The target is a DUF2442 domain-containing protein from Hyphomicrobiales, or possibly one domain of it. The site spans strands, loops and a helical stretch, mixing hydrophobic side chains with charged ones.

Target sequence: MNGTASTTDDVISVGQPLPRMAAVQVSDGRRVHVTWRNGRSVLVDLAPVFLSHRHFIPLRNNDELFQTVRVNDDGVALEWDGGIELTAEWIERLPVAGMDNAEFRQVMSALDLTLDGMAAQLEVSRRLVAQFRGSKPIPNYIALAVRYLAEHGSAPAAPEPNNNYTEARLSA

The starting design is a 75-residue minibinder: MKVRVRRLSENLYAVEVNDGKTKVYVNADPFRVEVYDGNVHIVARGNITETEDGRIYITPKDSLLYRYIKLPLRR

Predicted starting complex, target first:
Amino acid sequence: MNGTASTTDDVISVGQPLPRMAAVQVSDGRRVHVTWRNGRSVLVDLAPVFLSHRHFIPLRNNDELFQTVRVNDDGVALEWDGGIELTAEWIERLPVAGMDNAEFRQVMSALDLTLDGMAAQLEVSRRLVAQFRGSKPIPNYIALAVRYLAEHGSAPAAPEPNNNYTEARLSA
Amino acid sequence: MKVRVRRLSENLYAVEVNDGKTKVYVNADPFRVEVYDGNVHIVARGNITETEDGRIYITPKDSLLYRYIKLPLRR
């Protein structure tokens, strides 16, 4: 069954179509605003990747080099002078930097969490949760935790149970 | 002009481009292949190596980096 089930010759996909960026703008530090070709724009902090992989050592402390960032012609990578690149596939997987209060409220609503429930999840006071629902700036560690809850609290569709092993039906 | 993705084993695929003139062996799962704007675009996690006979491999390493290859479709 090799190479089967393709629908058309124009697009052959083993997975989802590639993520493609339209634009990038440098923000502060090692953050960038990435505009995806679907129009969505997000702030992404590249410092964790730069600090975690030796490939990016030249970008850690060289502001001038960092400022050379551009989206490649196909939109599938950011490129810097010196042949350094970071694929859109990886960028798409990075946490969105920053969280506004509307997003915080939206996650609480999606998870059906009360102030006390979210406070218990985050191990912070109920008052602090109420402030985050209001207008208090949300620290990055809270934003990461809240996005983790949103991802796991939405109960991603489990793969169908693998019933290739239903042969037990032959028991008797 | 043809692009064919063949699964050779559990985590090994061959992406064959231009009637097999160009082959990329991907030892990763998952990976993405898209025909876009006259080219074949391959993204996978791993390292890219090329042998002296022109075979291209993407193999897993202790790396979280996604690599990108673009191969032209003939005509």

All structures and binding effects here are model predictions, not experimental findings. Every substitution is in the binder, and each mutant is built from and compared with the incumbent, the best design so far.

## R7Q and R32W

This mutant, carrying R7Q and R32W, underperforms badly in silico. On binder strand 4, R32 touches target L18, hydrogen-bonds to the P17 backbone and forms salt bridges with E89 and E92. Tryptophan cannot supply that charge, a plausible cause since binder R7 has no lasting contact, but the mutant cannot be placed reliably.

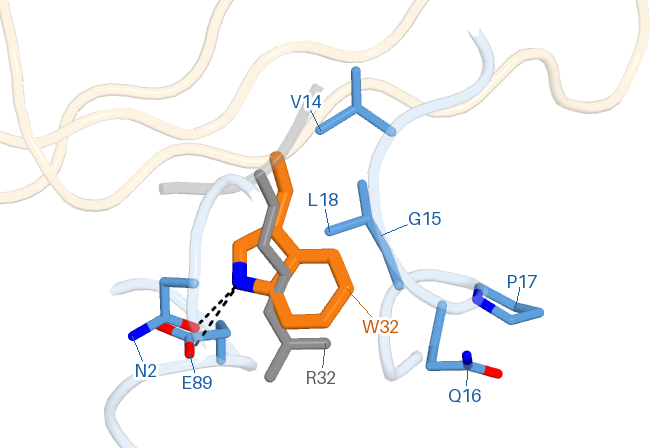
R32W, with the old side chain in gray, the new in orange and target residues, including P17, L18 and E89, in blue. Each close-up shows one of several predicted models, with close polar atoms joined by dashes; the text follows the consensus of the predictions, so the two can differ.

## F31N and E34Y

Together, F31N and E34Y are predicted to impair binding severely. Both lie on strand 4, where F31 makes no stable contact but E34 pairs with target R20 and hydrogen-bonds to the L18 backbone. Losing that carboxylate may explain why no convincing complex emerges.

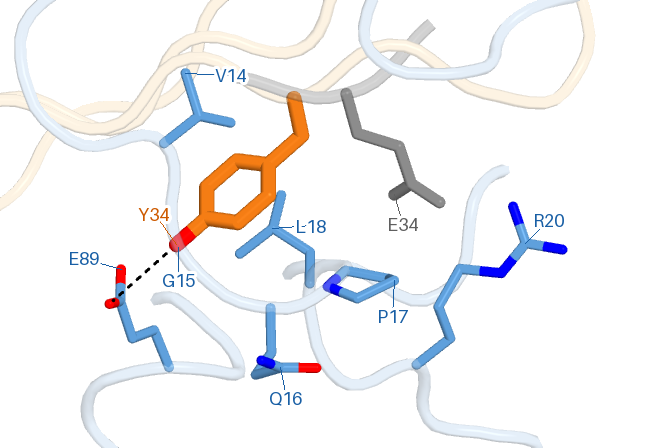
E34Y beside target P17, L18 and R20.

## R6M and K70Y

With R6M and K70Y, the design is far less likely to bind, by the model. Binder R6 holds no target residue, while K70 on strand 8 forms a salt bridge with target D74 that neutral tyrosine cannot reproduce. The mutant's placement is uncertain.

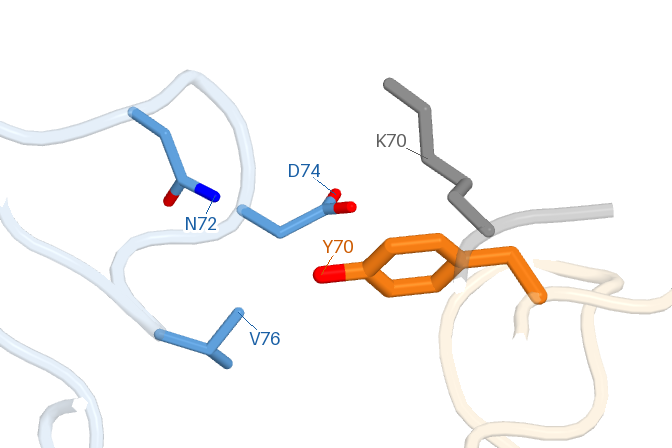
K70Y near target N72, D74 and V76.

## F31W and H41F

The pair F31W and H41F outperforms the start in silico and is carried forward. Binder W31 only grazes target V14. On strand 5, F41 keeps histidine's contacts with target L18 and D74 and also reaches R20 and V76. A nonpolar ring may suit this partly hydrophobic patch, though either substitution could contribute.

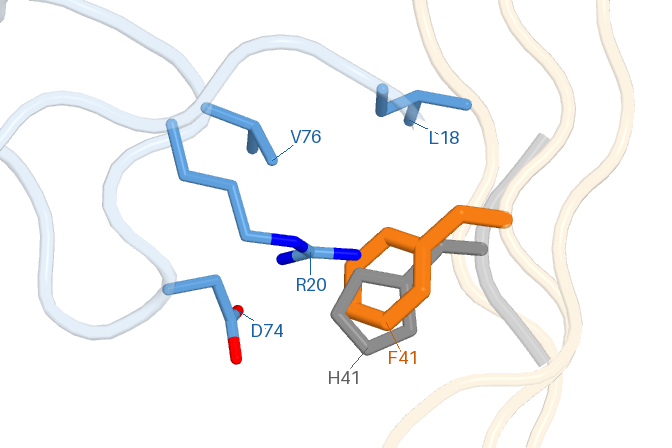
H41F among target L18, R20, D74 and V76.

## P30L and Y66I

Predicted affinity is higher with P30L and Y66I, and both join the incumbent. Position 30 gives up a glancing contact with target R93. On strand 8, I66 still rests against target E89 and W90 but loses the hydrogen bonds to T87 and R93, while binder W31 settles against target E89 and R93. This repacking may outweigh the lost bonds.

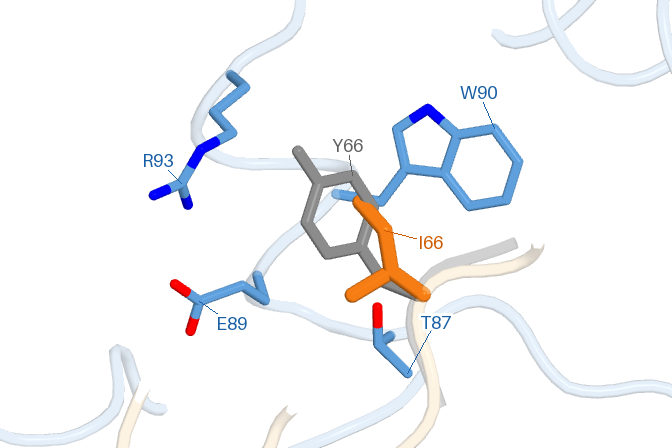
Y66I with target T87, E89, W90 and R93.

## L30K and F41W

Combining L30K with F41W sharply lowers predicted affinity. Binder L30 has no persistent partner, whereas F41 lies against target L18, D74 and V76. Tryptophan may be too bulky there, or the added charge unwelcome; without a dependable model of the complex, the cause stays open.

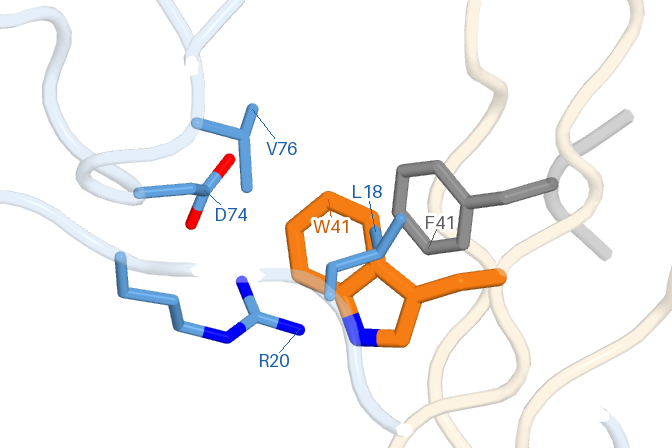
F41W beside target L18, R20, D74 and V76.

## R4E and Y36D

The mutant with R4E and Y36D underperforms by a wide margin in silico. Position 4 stays off the interface. On strand 4, Y36 leans on target R20 and hydrogen-bonds to R37; aspartate trades these for a salt bridge to R20. A backbone hydrogen bond between binder V33 and target V14 also disappears, suggesting a loosened strand.

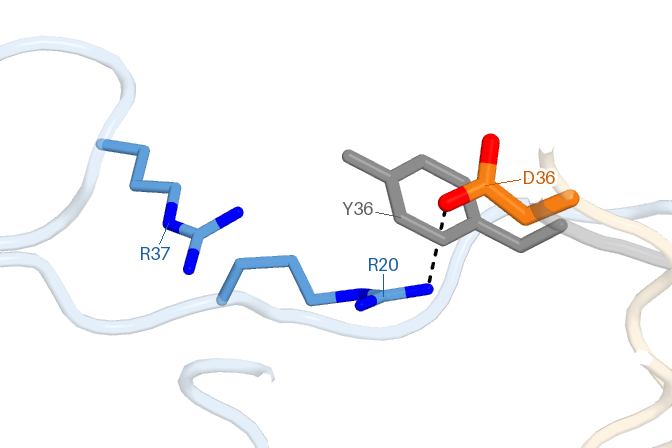
Y36D next to target R20 and R37.

## W31V

On its own, W31V is predicted to improve binding, giving a new incumbent. Valine drops tryptophan's contacts with target E89 and R93, but the binder shifts: its L30 meets target R93, and I66 gains a backbone hydrogen bond to target T87. The smaller side chain may let its neighbors seat better.

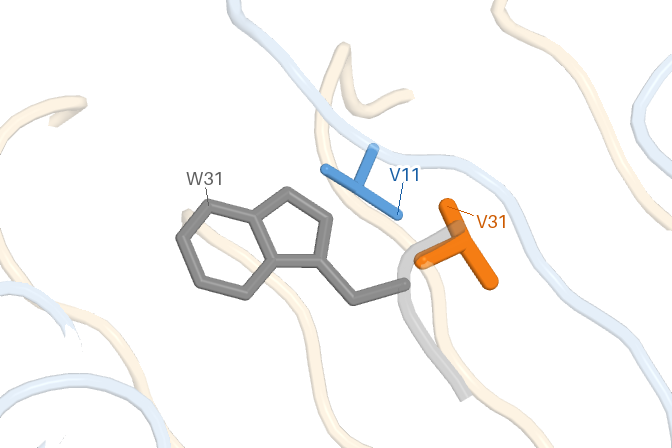
W31V near target V11, with the old binder overlaid on the new pose.

## V31H and F41Y

By the model, V31H with F41Y makes binding much less likely. Binder H31 gains a hydrogen bond to target R93, and Y41 another to target D74. Yet position 41 leaves target V76, and binder L30 leaves R93. The new polar contacts apparently fail to repay the lost packing.

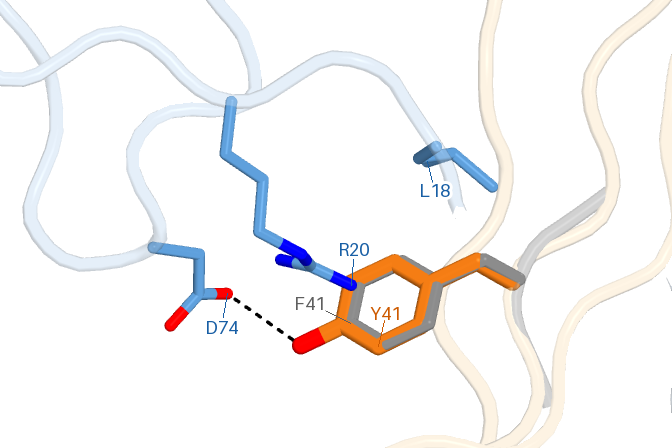
F41Y with target L18, R20 and D74, the old binder overlaid on the new pose.

## R32D and F41V

Predicted affinity is far lower after R32D and F41V. No trustworthy complex results, but chemistry offers possible reasons. Aspartate would repel target E89, arginine's former partner, and valine may be too short to span target L18, D74 and V76.

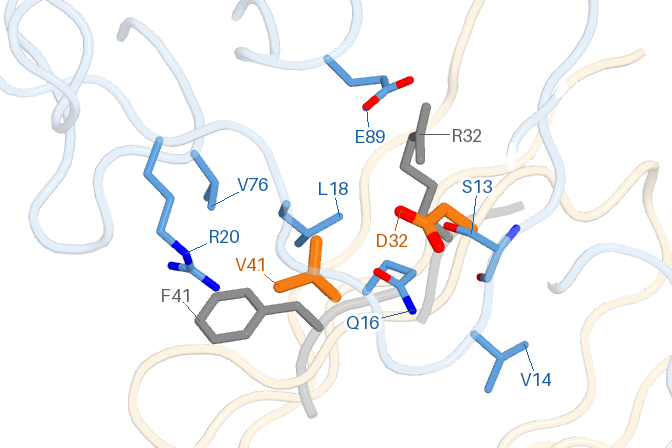
R32D and F41V near target L18, V76 and E89, with the mutant overlaid on the earlier pose.

## T51G

T51G leaves predicted binding essentially unchanged and is not kept. Neither threonine nor glycine engages the target from this strand 6 position, although a shift brings binder F41 against target R20.

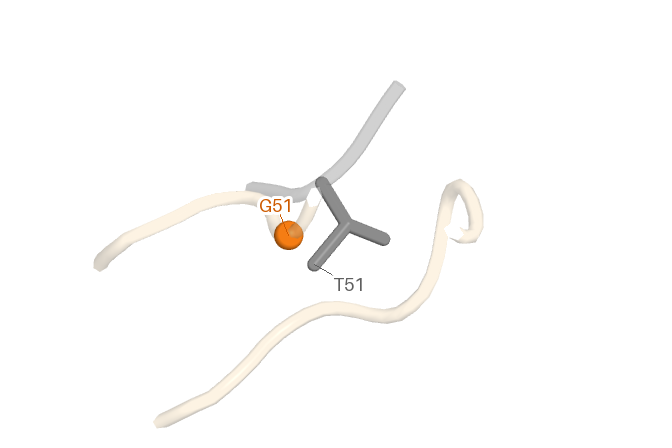
T51G, with the old binder overlaid on the new pose and no target residue close enough to draw.

## V31N

The V31N mutant underperforms in silico. Unlike valine, asparagine brushes target E89 and R93. Binder R32 gains a salt bridge to target E92, but binder L30 and Y68 part from target R93 and T87, respectively. Valine, which favors strands, may support the local geometry better.

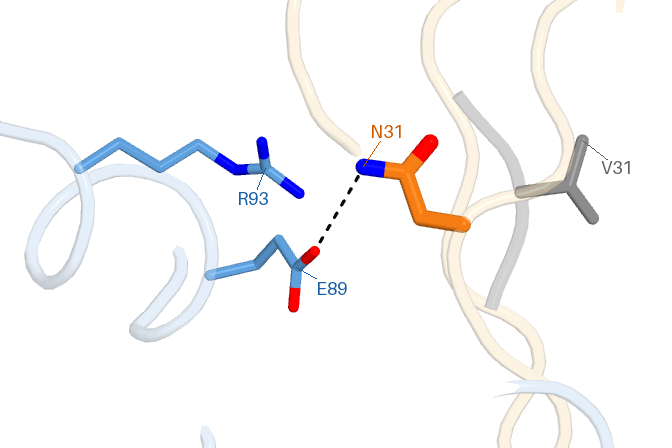
V31N beside target E89 and R93, with the old binder overlaid on the new pose.

## V3R and F41D

V3R and F41D together are predicted to impair binding greatly. Position 3 has no stable contact before or after. Binder D41 pairs with target R20, but forfeits the ring's packing and puts negative charge beside target D74, probably a poor exchange.

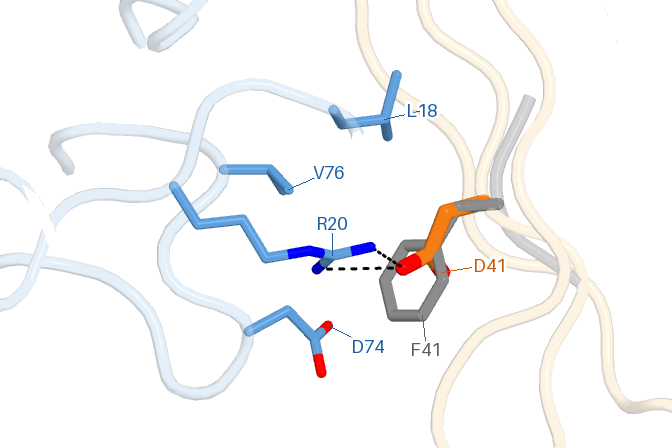
F41D among target L18, R20, D74 and V76.

## D29L

With D29L, the design is less likely to bind, by the model. Neither side chain in this loop holds the target. As the binder moves, its V31 reaches target I12 and its Y68 leaves target T87, so the contacts offer no clear explanation.

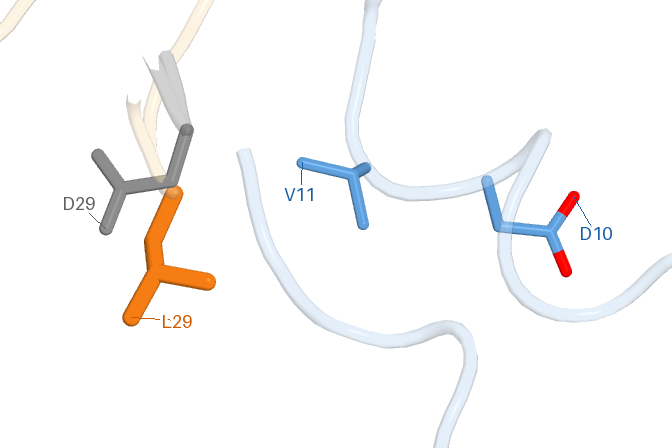
D29L near target D10 and V11.

## R6T

R6T performs about level with the incumbent in silico and is set aside. This strand 1 position remains off the interface. Its tolerance hints that K70Y was the costly partner of R6M earlier, though methionine could behave differently from threonine.

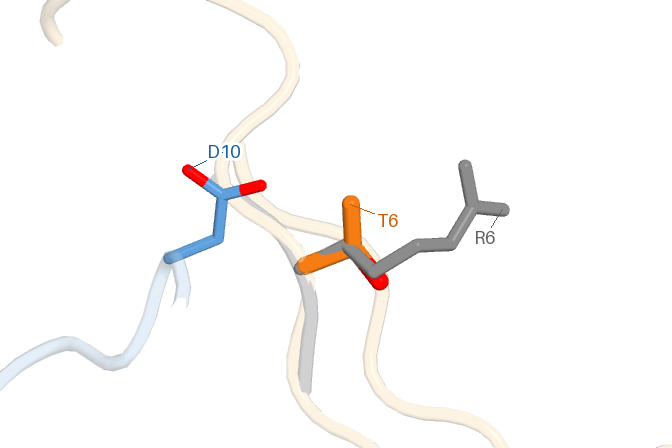
R6T near target D10, with the old binder overlaid on the new pose.

## E34M

E34M alone lowers predicted affinity steeply. Methionine keeps contact with target P17 and L18 and adds S13, G15 and Q16, but loses the R20 salt bridge and the hydrogen bond to the L18 backbone. Binder D37 and Y36 take over those roles in a shifted complex, apparently without making up for glutamate.

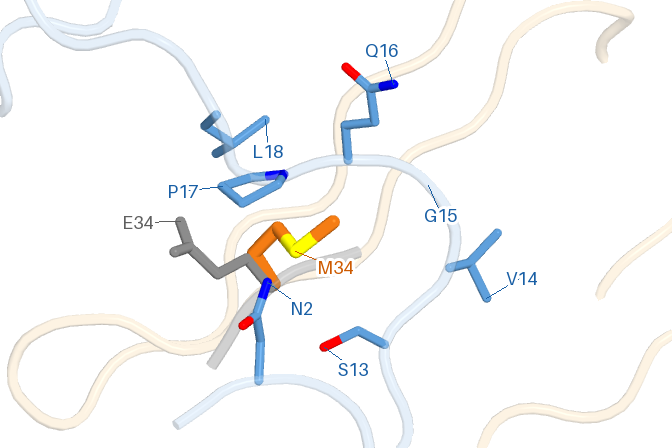
E34M along target S13 through L18, with the old binder overlaid on the new pose.

## D29S and F41H

Pairing D29S with F41H is predicted to impair binding. Position 29 still has no partner, and the restored histidine touches target L18 and D74 but misses V76. That fits a preference for phenylalanine, although D29L shows that changing position 29 can itself carry a cost.

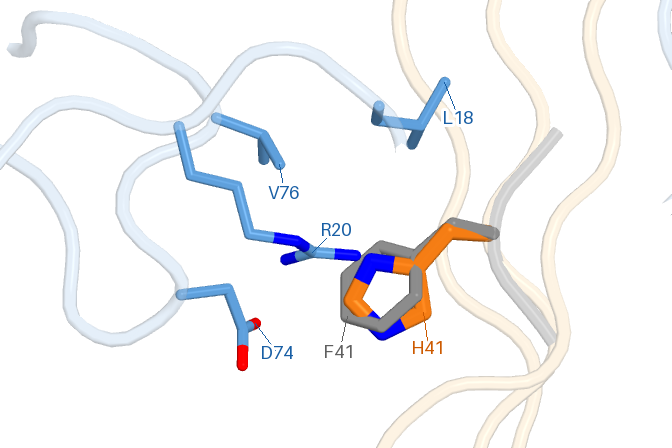
F41H with target L18, R20, D74 and V76.

## R45Y

R45Y underperforms heavily in silico. On strand 5, R45 sits close to target R93, so removing its charge might seem helpful. Tyrosine only skims R93, and binder Y68 slips off target T87, but these changes do not readily explain so large a drop.

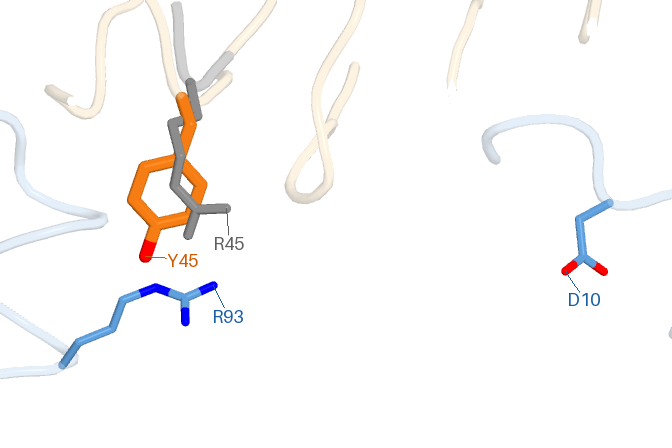
R45Y with target D10 and R93.

## What this target wants

The best design is the incumbent established by W31V, which far outperforms the start in silico and has a confidently modelled interface. Relative to the start, it carries P30L, F31V, H41F and Y66I.

Final sequence: MKVRVRRLSENLYAVEVNDGKTKVYVNADLVRVEVYDGNVFIVARGNITETEDGRIYITPKDSLLIRYIKLPLRR

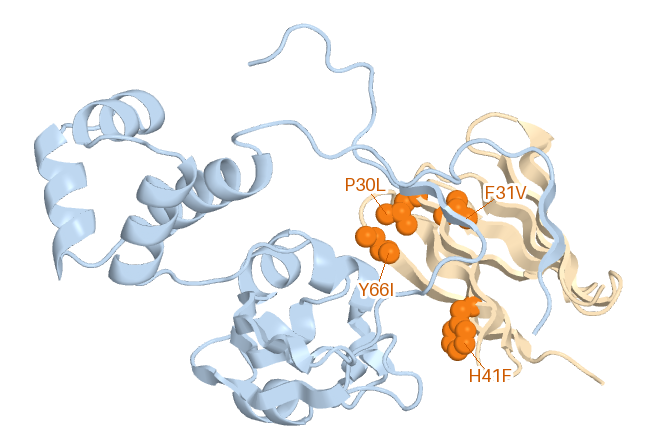
The final complex, with the target pale blue, the binder pale orange and side chains that differ from the start as orange spheres.

The predictions favor nonpolar packing flanked by matched charges. Binder F41 and V43 cover target L18, with F41 extending to V76, while binder L65 and I66 meet target W90. Among the charges, binder E34 facing target R20 has the clearest support. Paired substitutions also suggest keeping binder R32 for target E89, K70 for target D74, and Y36 for target R20 and R37.

At binder position 31, the model prefers valine to tryptophan or asparagine. At 41 it appears to favor phenylalanine over larger, smaller or more polar side chains, though none was tested alone. The predictions also argue against replacing binder D29 with leucine or R45 with tyrosine, and against giving up established packing merely to add a hydrogen bond or salt bridge.